The target is a restriction endonuclease type IV Mrr domain-containing protein from a Thermoprotei archaeon.

Target sequence: MRDPANVSCGSELEEARDAVRRLLEGEGFKVELGGAVKGESGHEYKFDVVAWKKGRRICLDFAGPEKGTLLLAMAKALDVRDSDFLLLVRHAPSKLVEMLKGCKSFKAIPYEKLSDLLENLKSYLRSG

Starting nanobody (VHH), numbered sequentially along the chain: QVQLVESGGGSVQAGGSLRLSCAASGSTSNSQQYGWFRQAPGKEREGVAALLKIGRVTYYADSVKGRFTVSLDNAKNTVYLQMNSLKPEDTALYYCAADRVISFGEINPRDFAYWGQGTQVTVSA

This is the structural model for those sequences.
């Protein structure tokens, strides 16, 4: 059991979103938390993080192991086609990865600790 | 820098076996996916096999299914390609590749940021 000092201010997700924002800003991206992006269908989709830098837009969502989250990610990725879509999966079980096998619509970074996520995301940003 | 080093290439008669090794270090030692690619003279580089670290999920080109096996020794940060029942058409320069993010599609070179220098495999009739 975690000991968050018995306060319910902020979440691990909110902390992770802020850390990802700071990393992206440090790499030169403009960032919007909870940003909306209009798909080709005309529908707007919210992402945990939307970042852009001349010629490149990256949409990032945090996901748990739930199948519904993955189905939504697939729907977003099919409709929002002018962006890189990166799914950040905490505690990803192996069966979840097998369920996504063959999906070309997005990439993923599995992680356990926030520091591991940030290290891999930084590498991704600099390799692209 | 890129820190992938292939080894295990060589010459073998058709029907034989070879095991390629790819040691990952530095910025590639925590990669989430690995791939093997090959390029024969006068041909485009093609995907051979890939492995997603989490779950050990594997992909293979149709031309090598049932004959080649990709595997990972996580403790050594080393990826292997076991090649059995080798054919002359398997002759190529074989490359190891890696990336820190997972791609769920086919074995596509654009999904790998890190590349080794290659090891030659020659299969004689």
């Amino acid at each position: 059991m975690r000991d968050p000092a018995n306060v319910s201010c902020g979440s691990e997700l909110e902390e992770a979103r802020d850390a990802v924002r700071r990393l992206l800003e440090g790499e030169g991206f403009k960032v919007e938390l909870g940003g909306a992006v209009k798909g080709e269908s005309g529908h707007e989709y919210k992402f945990d993080v939307v970042a852009w830098k001349k010629g490149r837009r990256i949409c990032l969502d945090f996901a748990g192991p739930e199948k519904g989250t993955l189905l939504l990610a697939m729907a977003k990725a099919l409709d929002v086609r002018d962006s890189d879509f990166l799914l950040l999966v905490r505690h990803a079980p192996s069966k979840l990865v097998e369920m996504l096998k063959g999906c070309k619509s997005f990439k993923a970074i599995p992680y356990e600790k926030l520091s591991d996520l940030l290290e891999n995301l930084k590498s991704y940003l600099r390799s692209g | 820098q890129v820190q992938l080093v292939e080894s295990g290439g060589g010459s073998v008669q058709a029907g034989g076996s070879l095991r390629l090794s790819c040691a990952a270090s530095g910025s590639t030692s925590n990669s989430q996916q690995y791939g093997w690619f090959r390029q024969a003279p006068g041909k485009e580089r093609e995907g051979v096999a890939a492995l997603l670290k989490i779950g050990r999920v594997t992909y293979y080109a149709d031309s090598v299914k049932g004959r080649f096996t990709v595997s990972l020794d996580n403790a050594k940060n080393t990826v292997y390609l076991q090649m059995n029942s080798l054919k002359p058409e398997d002759t190529a320069l074989y490359y190891c590749a890696a990336d820190r993010v997972i791609s769920f599609g086919e074995i596509n070179p654009r999904d790998f940021a890190y590349w080794g220098q290659g090891t030659q495999v020659t299969v004689s009739a």

All structures and effects on binding described here were predicted by a model, and none should be taken as an experimental result.

The first trial, I102Y in the binder's CDR3, was predicted to be harmful relative to the starting design. The isoleucine had formed a backbone-to-backbone hydrogen bond with target A108 while resting against A108 and P110. With tyrosine there, the nanobody could not be placed reliably on the target. A plausible reading is that a large aromatic ring did not fit where the two backbones ran so close together. The starting design was kept.

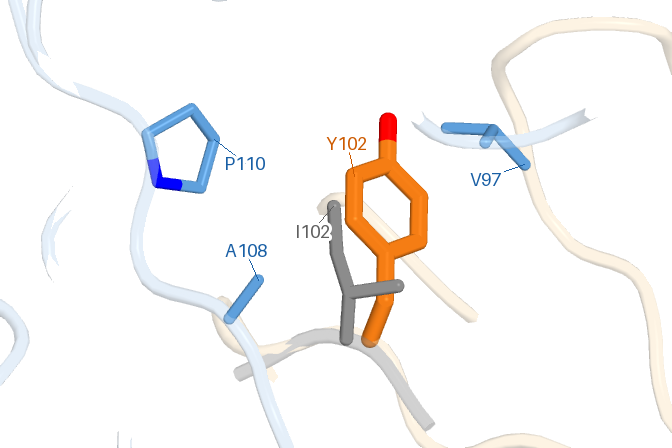
The binder mutation I102Y, with the old side chain in gray, the new one in orange, and target V97, A108 and P110 in blue. These views use one predicted model apiece and draw its polar contacts as dashes; the discussion ignores those that don't recur across predictions.

In CDR2, L52N was also predicted to be harmful. The leucine had lain against V97, a hydrophobic residue on a target helix, whereas the asparagine variant gave no dependable model of the complex. Asparagine is close to leucine in size, but its polar amide is a poor partner for valine, so the loss of a nonpolar contact was the likely cause. The binder retained L52.

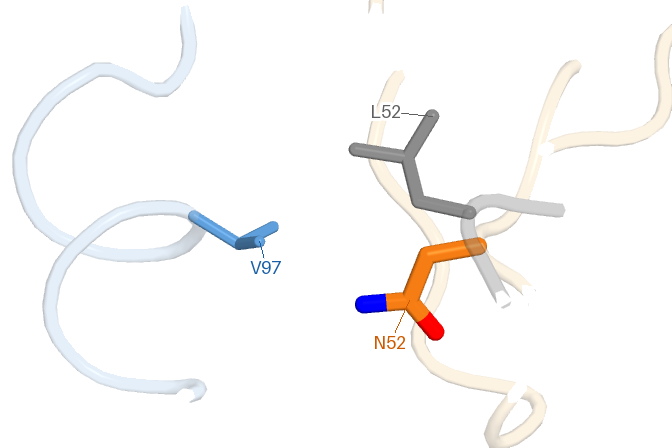
The binder mutation L52N beside target V97.

The next trial made the CDR1 mutation Q33I, and its predicted effect was harmful. Binder Q33 had made no consistent contact with the target, yet the binding arrangement became uncertain once it was replaced. The contacts did not explain this, although a branched, nonpolar residue may have disturbed the nanobody's own loop structure. The mutation was dropped.

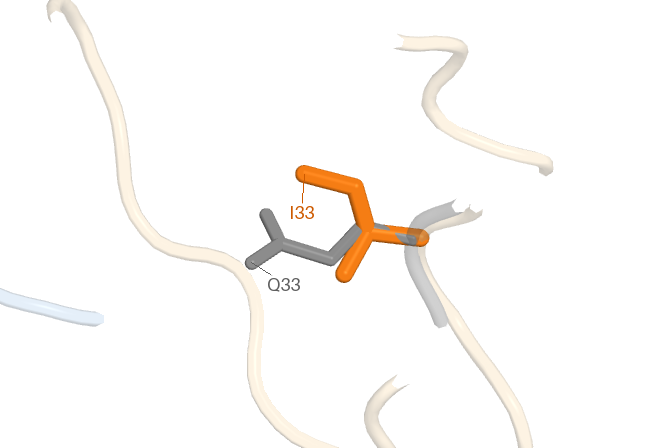
The binder mutation Q33I, with no target residue near enough to be drawn.

G105S, in CDR3, was predicted to be harmless, leaving the design about level with the start. The glycine had only grazed target G102 and C103, and the serine similarly brushed K104 in the same target loop. Elsewhere, binder R100 settled against target E119, while binder Y59 lost its contact with target K101. A small side chain appeared to fit without contributing much, and the starting design remained the best design so far.

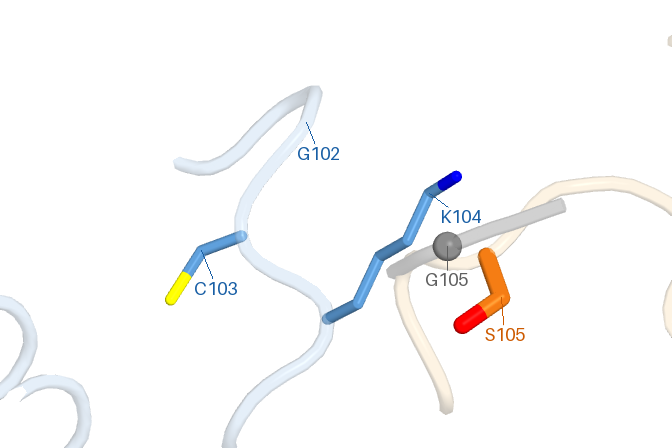
The binder mutation G105S with target G102, C103 and K104.

Removing the side chain at binder position 52, through L52G, was predicted to be harmful. Glycine left nothing to take over the leucine's contact with target V97, and no trustworthy bound structure emerged. It may also have loosened CDR2. Together with the asparagine result, this suggested that the position needed hydrophobic bulk, and the leucine stayed.

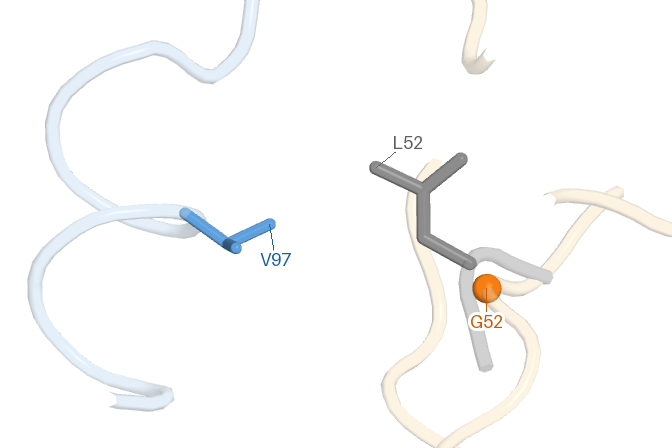
The binder mutation L52G, laid onto the earlier design's pose, with target V97.

For I102P in CDR3, the prediction was a harmful change. The isoleucine had both touched target A108 and P110 and hydrogen-bonded to the A108 backbone, but the proline variant had no well-defined position on the target. Proline lacks a backbone NH and restricts the shape of the chain, either of which could have spoiled pairing with the target strand. It was not carried forward.

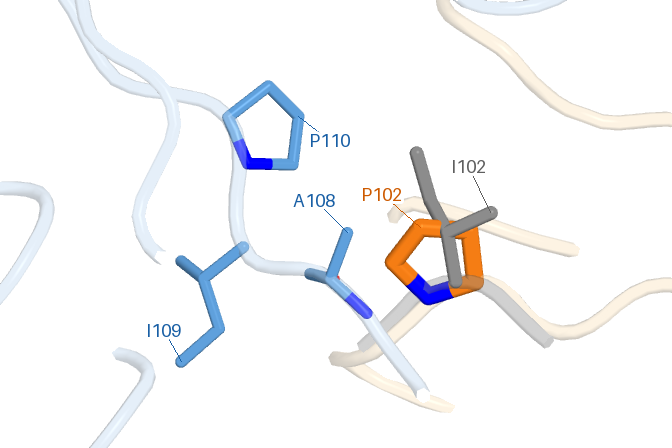
The binder mutation I102P, overlaid on the earlier design's pose, with target A108, I109 and P110.

At the same position, I102L was predicted to be helpful. Leucine preserved the backbone hydrogen bond to target A108 and the close fit against A108 and P110. Meanwhile, binder I54 gained a contact with target L96, and binder Y59 lost one with target K101. Leucine has the same size and nonpolar character as isoleucine but branches one carbon farther from the backbone, which may have let it sit more comfortably against the strand. That remained an inference, since its own partners did not change. This variant became the best design so far.

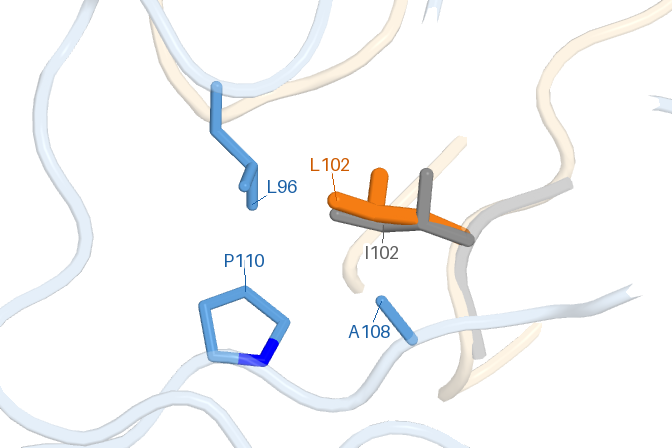
The binder mutation I102L with target L96, A108 and P110.

From that design, L102W was predicted to be very harmful. The leucine's hydrogen bond to target A108 and its fit against A108 and P110 gave way to a complex that could not be modelled with confidence. As with tyrosine, the likeliest explanation was an aromatic side chain too large for a site suited to a medium-sized aliphatic one. Binder L102 was retained.

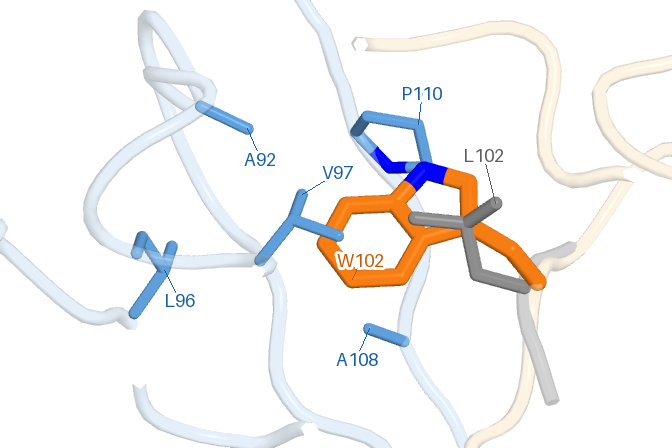
The binder mutation L102W among target A92, L96, V97, A108 and P110.

G105S was then tried in the design carrying L102, where it was predicted to be harmless, with no clear gain. Glycine and serine each made only glancing contact with target K104. Binder I54 picked up a contact with target P110, but binder E106 lost both its salt bridge and its close contact with target K104. These shifts may have offset one another, or may simply have mattered little. The glycine was kept.

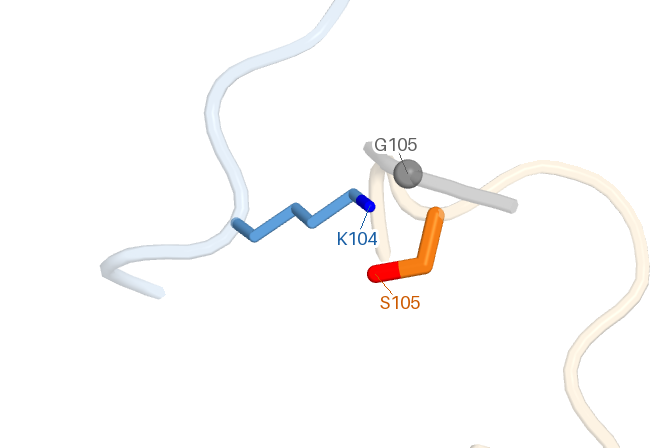
The binder mutation G105S next to target K104.

The CDR2 mutation G55S made little difference and was predicted to be harmless. Where the glycine had just skimmed target S94, the serine rested against both S94 and V97 on the target helix. Binder I54 exchanged target L96 for P110, and binder F104 gained a contact with target C103. Touching more of the target therefore did not by itself improve predicted binding, and the serine was not adopted.

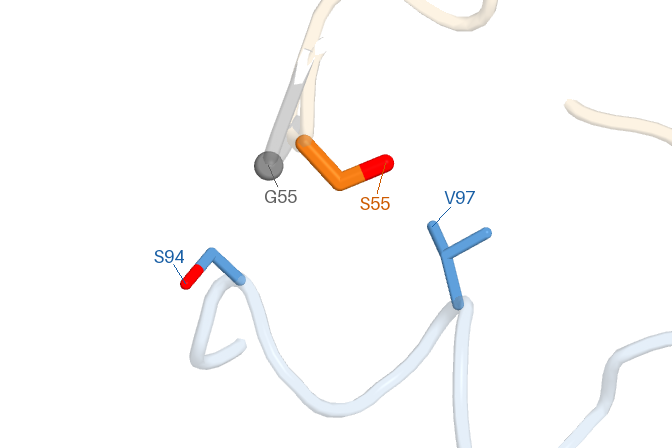
The binder mutation G55S with target S94 and V97.

D111N, in CDR3, was predicted to be helpful. The aspartate had formed a salt bridge with target K107, and the neutral asparagine held the same lysine through a hydrogen bond. Other contacts moved as well: binder I54 shifted from target A92 and L96 to V97 and P110, binder V57 reached target K101, and binder E106 lost its salt bridge with target K104. An amide generally costs less to remove from water than a carboxylate, which could have favored asparagine, though the gain might also have come from the wider rearrangement. D111N joined I102L in the best design so far.

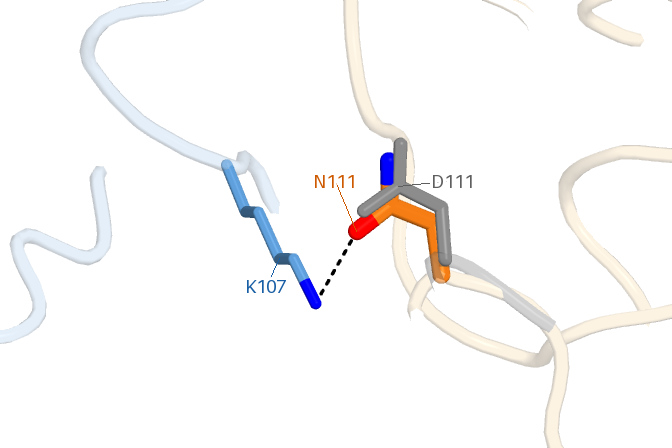
The binder mutation D111N beside target K107.

With G105W in CDR3, the predicted effect was severely harmful. In the best design so far, this glycine made a backbone-to-backbone hydrogen bond with target K101, and the tryptophan variant yielded no credible bound arrangement. Serine had been tolerated in earlier designs, so the problem was probably bulk at a point of close approach rather than a strict need for glycine. The mutation was discarded.

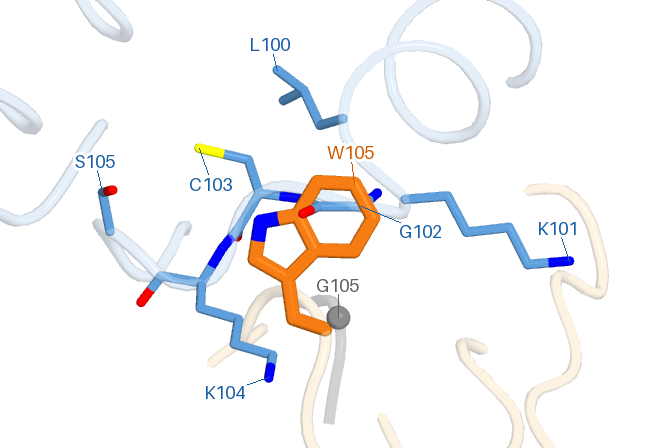
The binder mutation G105W, laid onto the earlier design's pose, with target residues L100 through S105.

S103K, also in CDR3, was predicted to be strongly harmful. The serine had sat against target K107, and with lysine in its place the model could not settle on how the proteins met. A long, positively charged side chain could have crowded the site or been repelled by target K107 and nearby K104, but this trial could not separate size from charge. Binder S103 stayed.

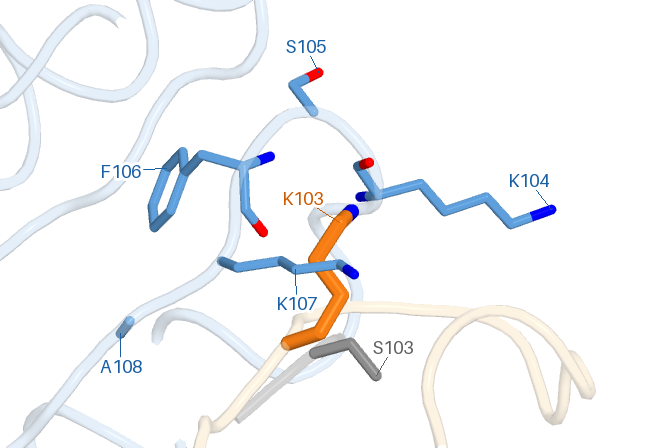
The binder mutation S103K, superimposed on the earlier design's pose, with target residues K104 through A108.

Shortening a CDR1 side chain through Q32N was predicted to be very helpful. Both glutamine and asparagine lay against target P110, and the only change noted elsewhere was that binder I54 no longer touched target S94. The contacts did not account for so large a gain. One possibility is that the shorter, less flexible side chain fitted beside the proline with less strain. Q32N was carried forward with I102L and D111N.

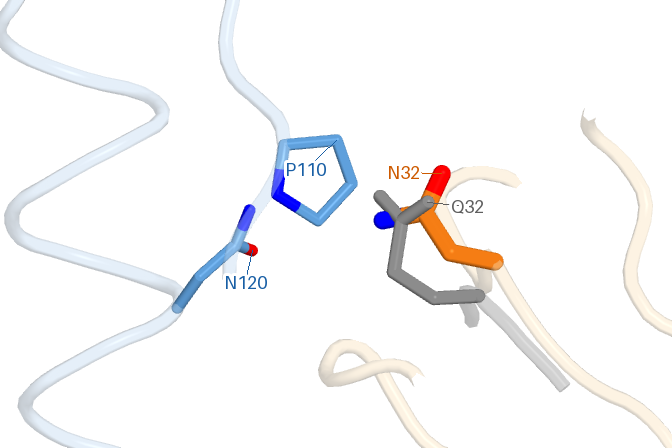
The binder mutation Q32N with target P110 and N120.

At that same position, N32L was predicted to be highly harmful. Leucine still met target P110, and binder R100 even gained a contact with target S123, so the contacts again offered no clear explanation. Because asparagine outperformed both the longer glutamine and the similarly sized but nonpolar leucine, the site appeared to prefer a side chain that was both short and polar. The asparagine was kept.

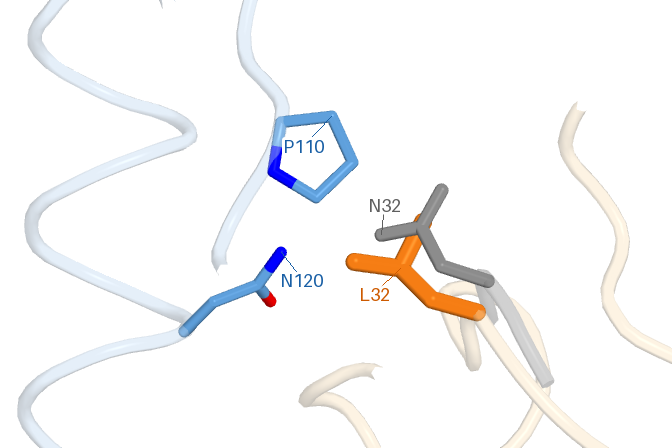
The binder mutation N32L with target P110 and N120.

The best design overall combined Q32N, I102L and D111N, and was predicted to be far better than the start, with a confidently modelled interface.

Final sequence: QVQLVESGGGSVQAGGSLRLSCAASGSTSNSNQYGWFRQAPGKEREGVAALLKIGRVTYYADSVKGRFTVSLDNAKNTVYLQMNSLKPEDTALYYCAADRVLSFGEINPRNFAYWGQGTQVTVSA

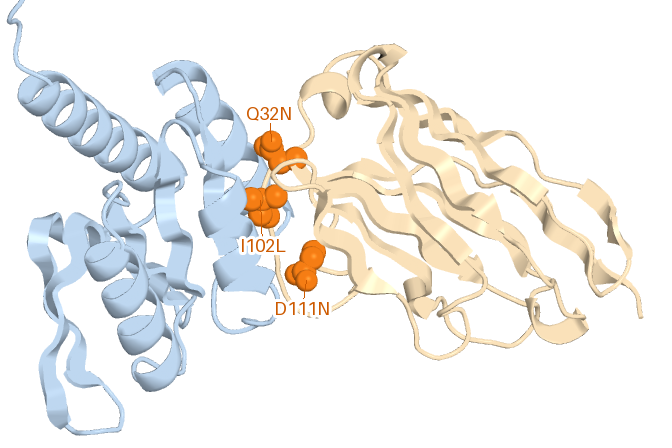
The whole final complex, with the target in pale blue, the binder in pale orange, and the side chains changed by Q32N, I102L and D111N as orange spheres.

Taken together, the predictions favored a binder whose CDR3 ran closely along the target strand from K107 to P110. Binder position 102 paired with the backbone of target A108 and did best with leucine, ahead of isoleucine. Around it, binder V101 lay against target K107, I109 and Y124, and binder F104 against target L100, K101, C103, K107 and A108. Binder R100 formed a salt bridge with target E119 and a hydrogen bond with N120, while binder Y114 and Y59 hydrogen-bonded to target S123 and the K101 backbone, respectively. These surrounding residues were never mutated, so their roles rested on the modelled structure alone.

Among the other binder positions tested, the predictions favored a hydrophobic leucine at 52 against target V97, a short polar asparagine at 32 beside target P110, a neutral amide at 111 facing target K107, and small residues at 103 and 105. Serine was tolerated at binder positions 55 and 105 without clear benefit. The predictions argued against large aromatics or proline at 102, asparagine or glycine at 52, lysine at 103, tryptophan at 105, and aliphatic replacements for the amides at 32 and 33.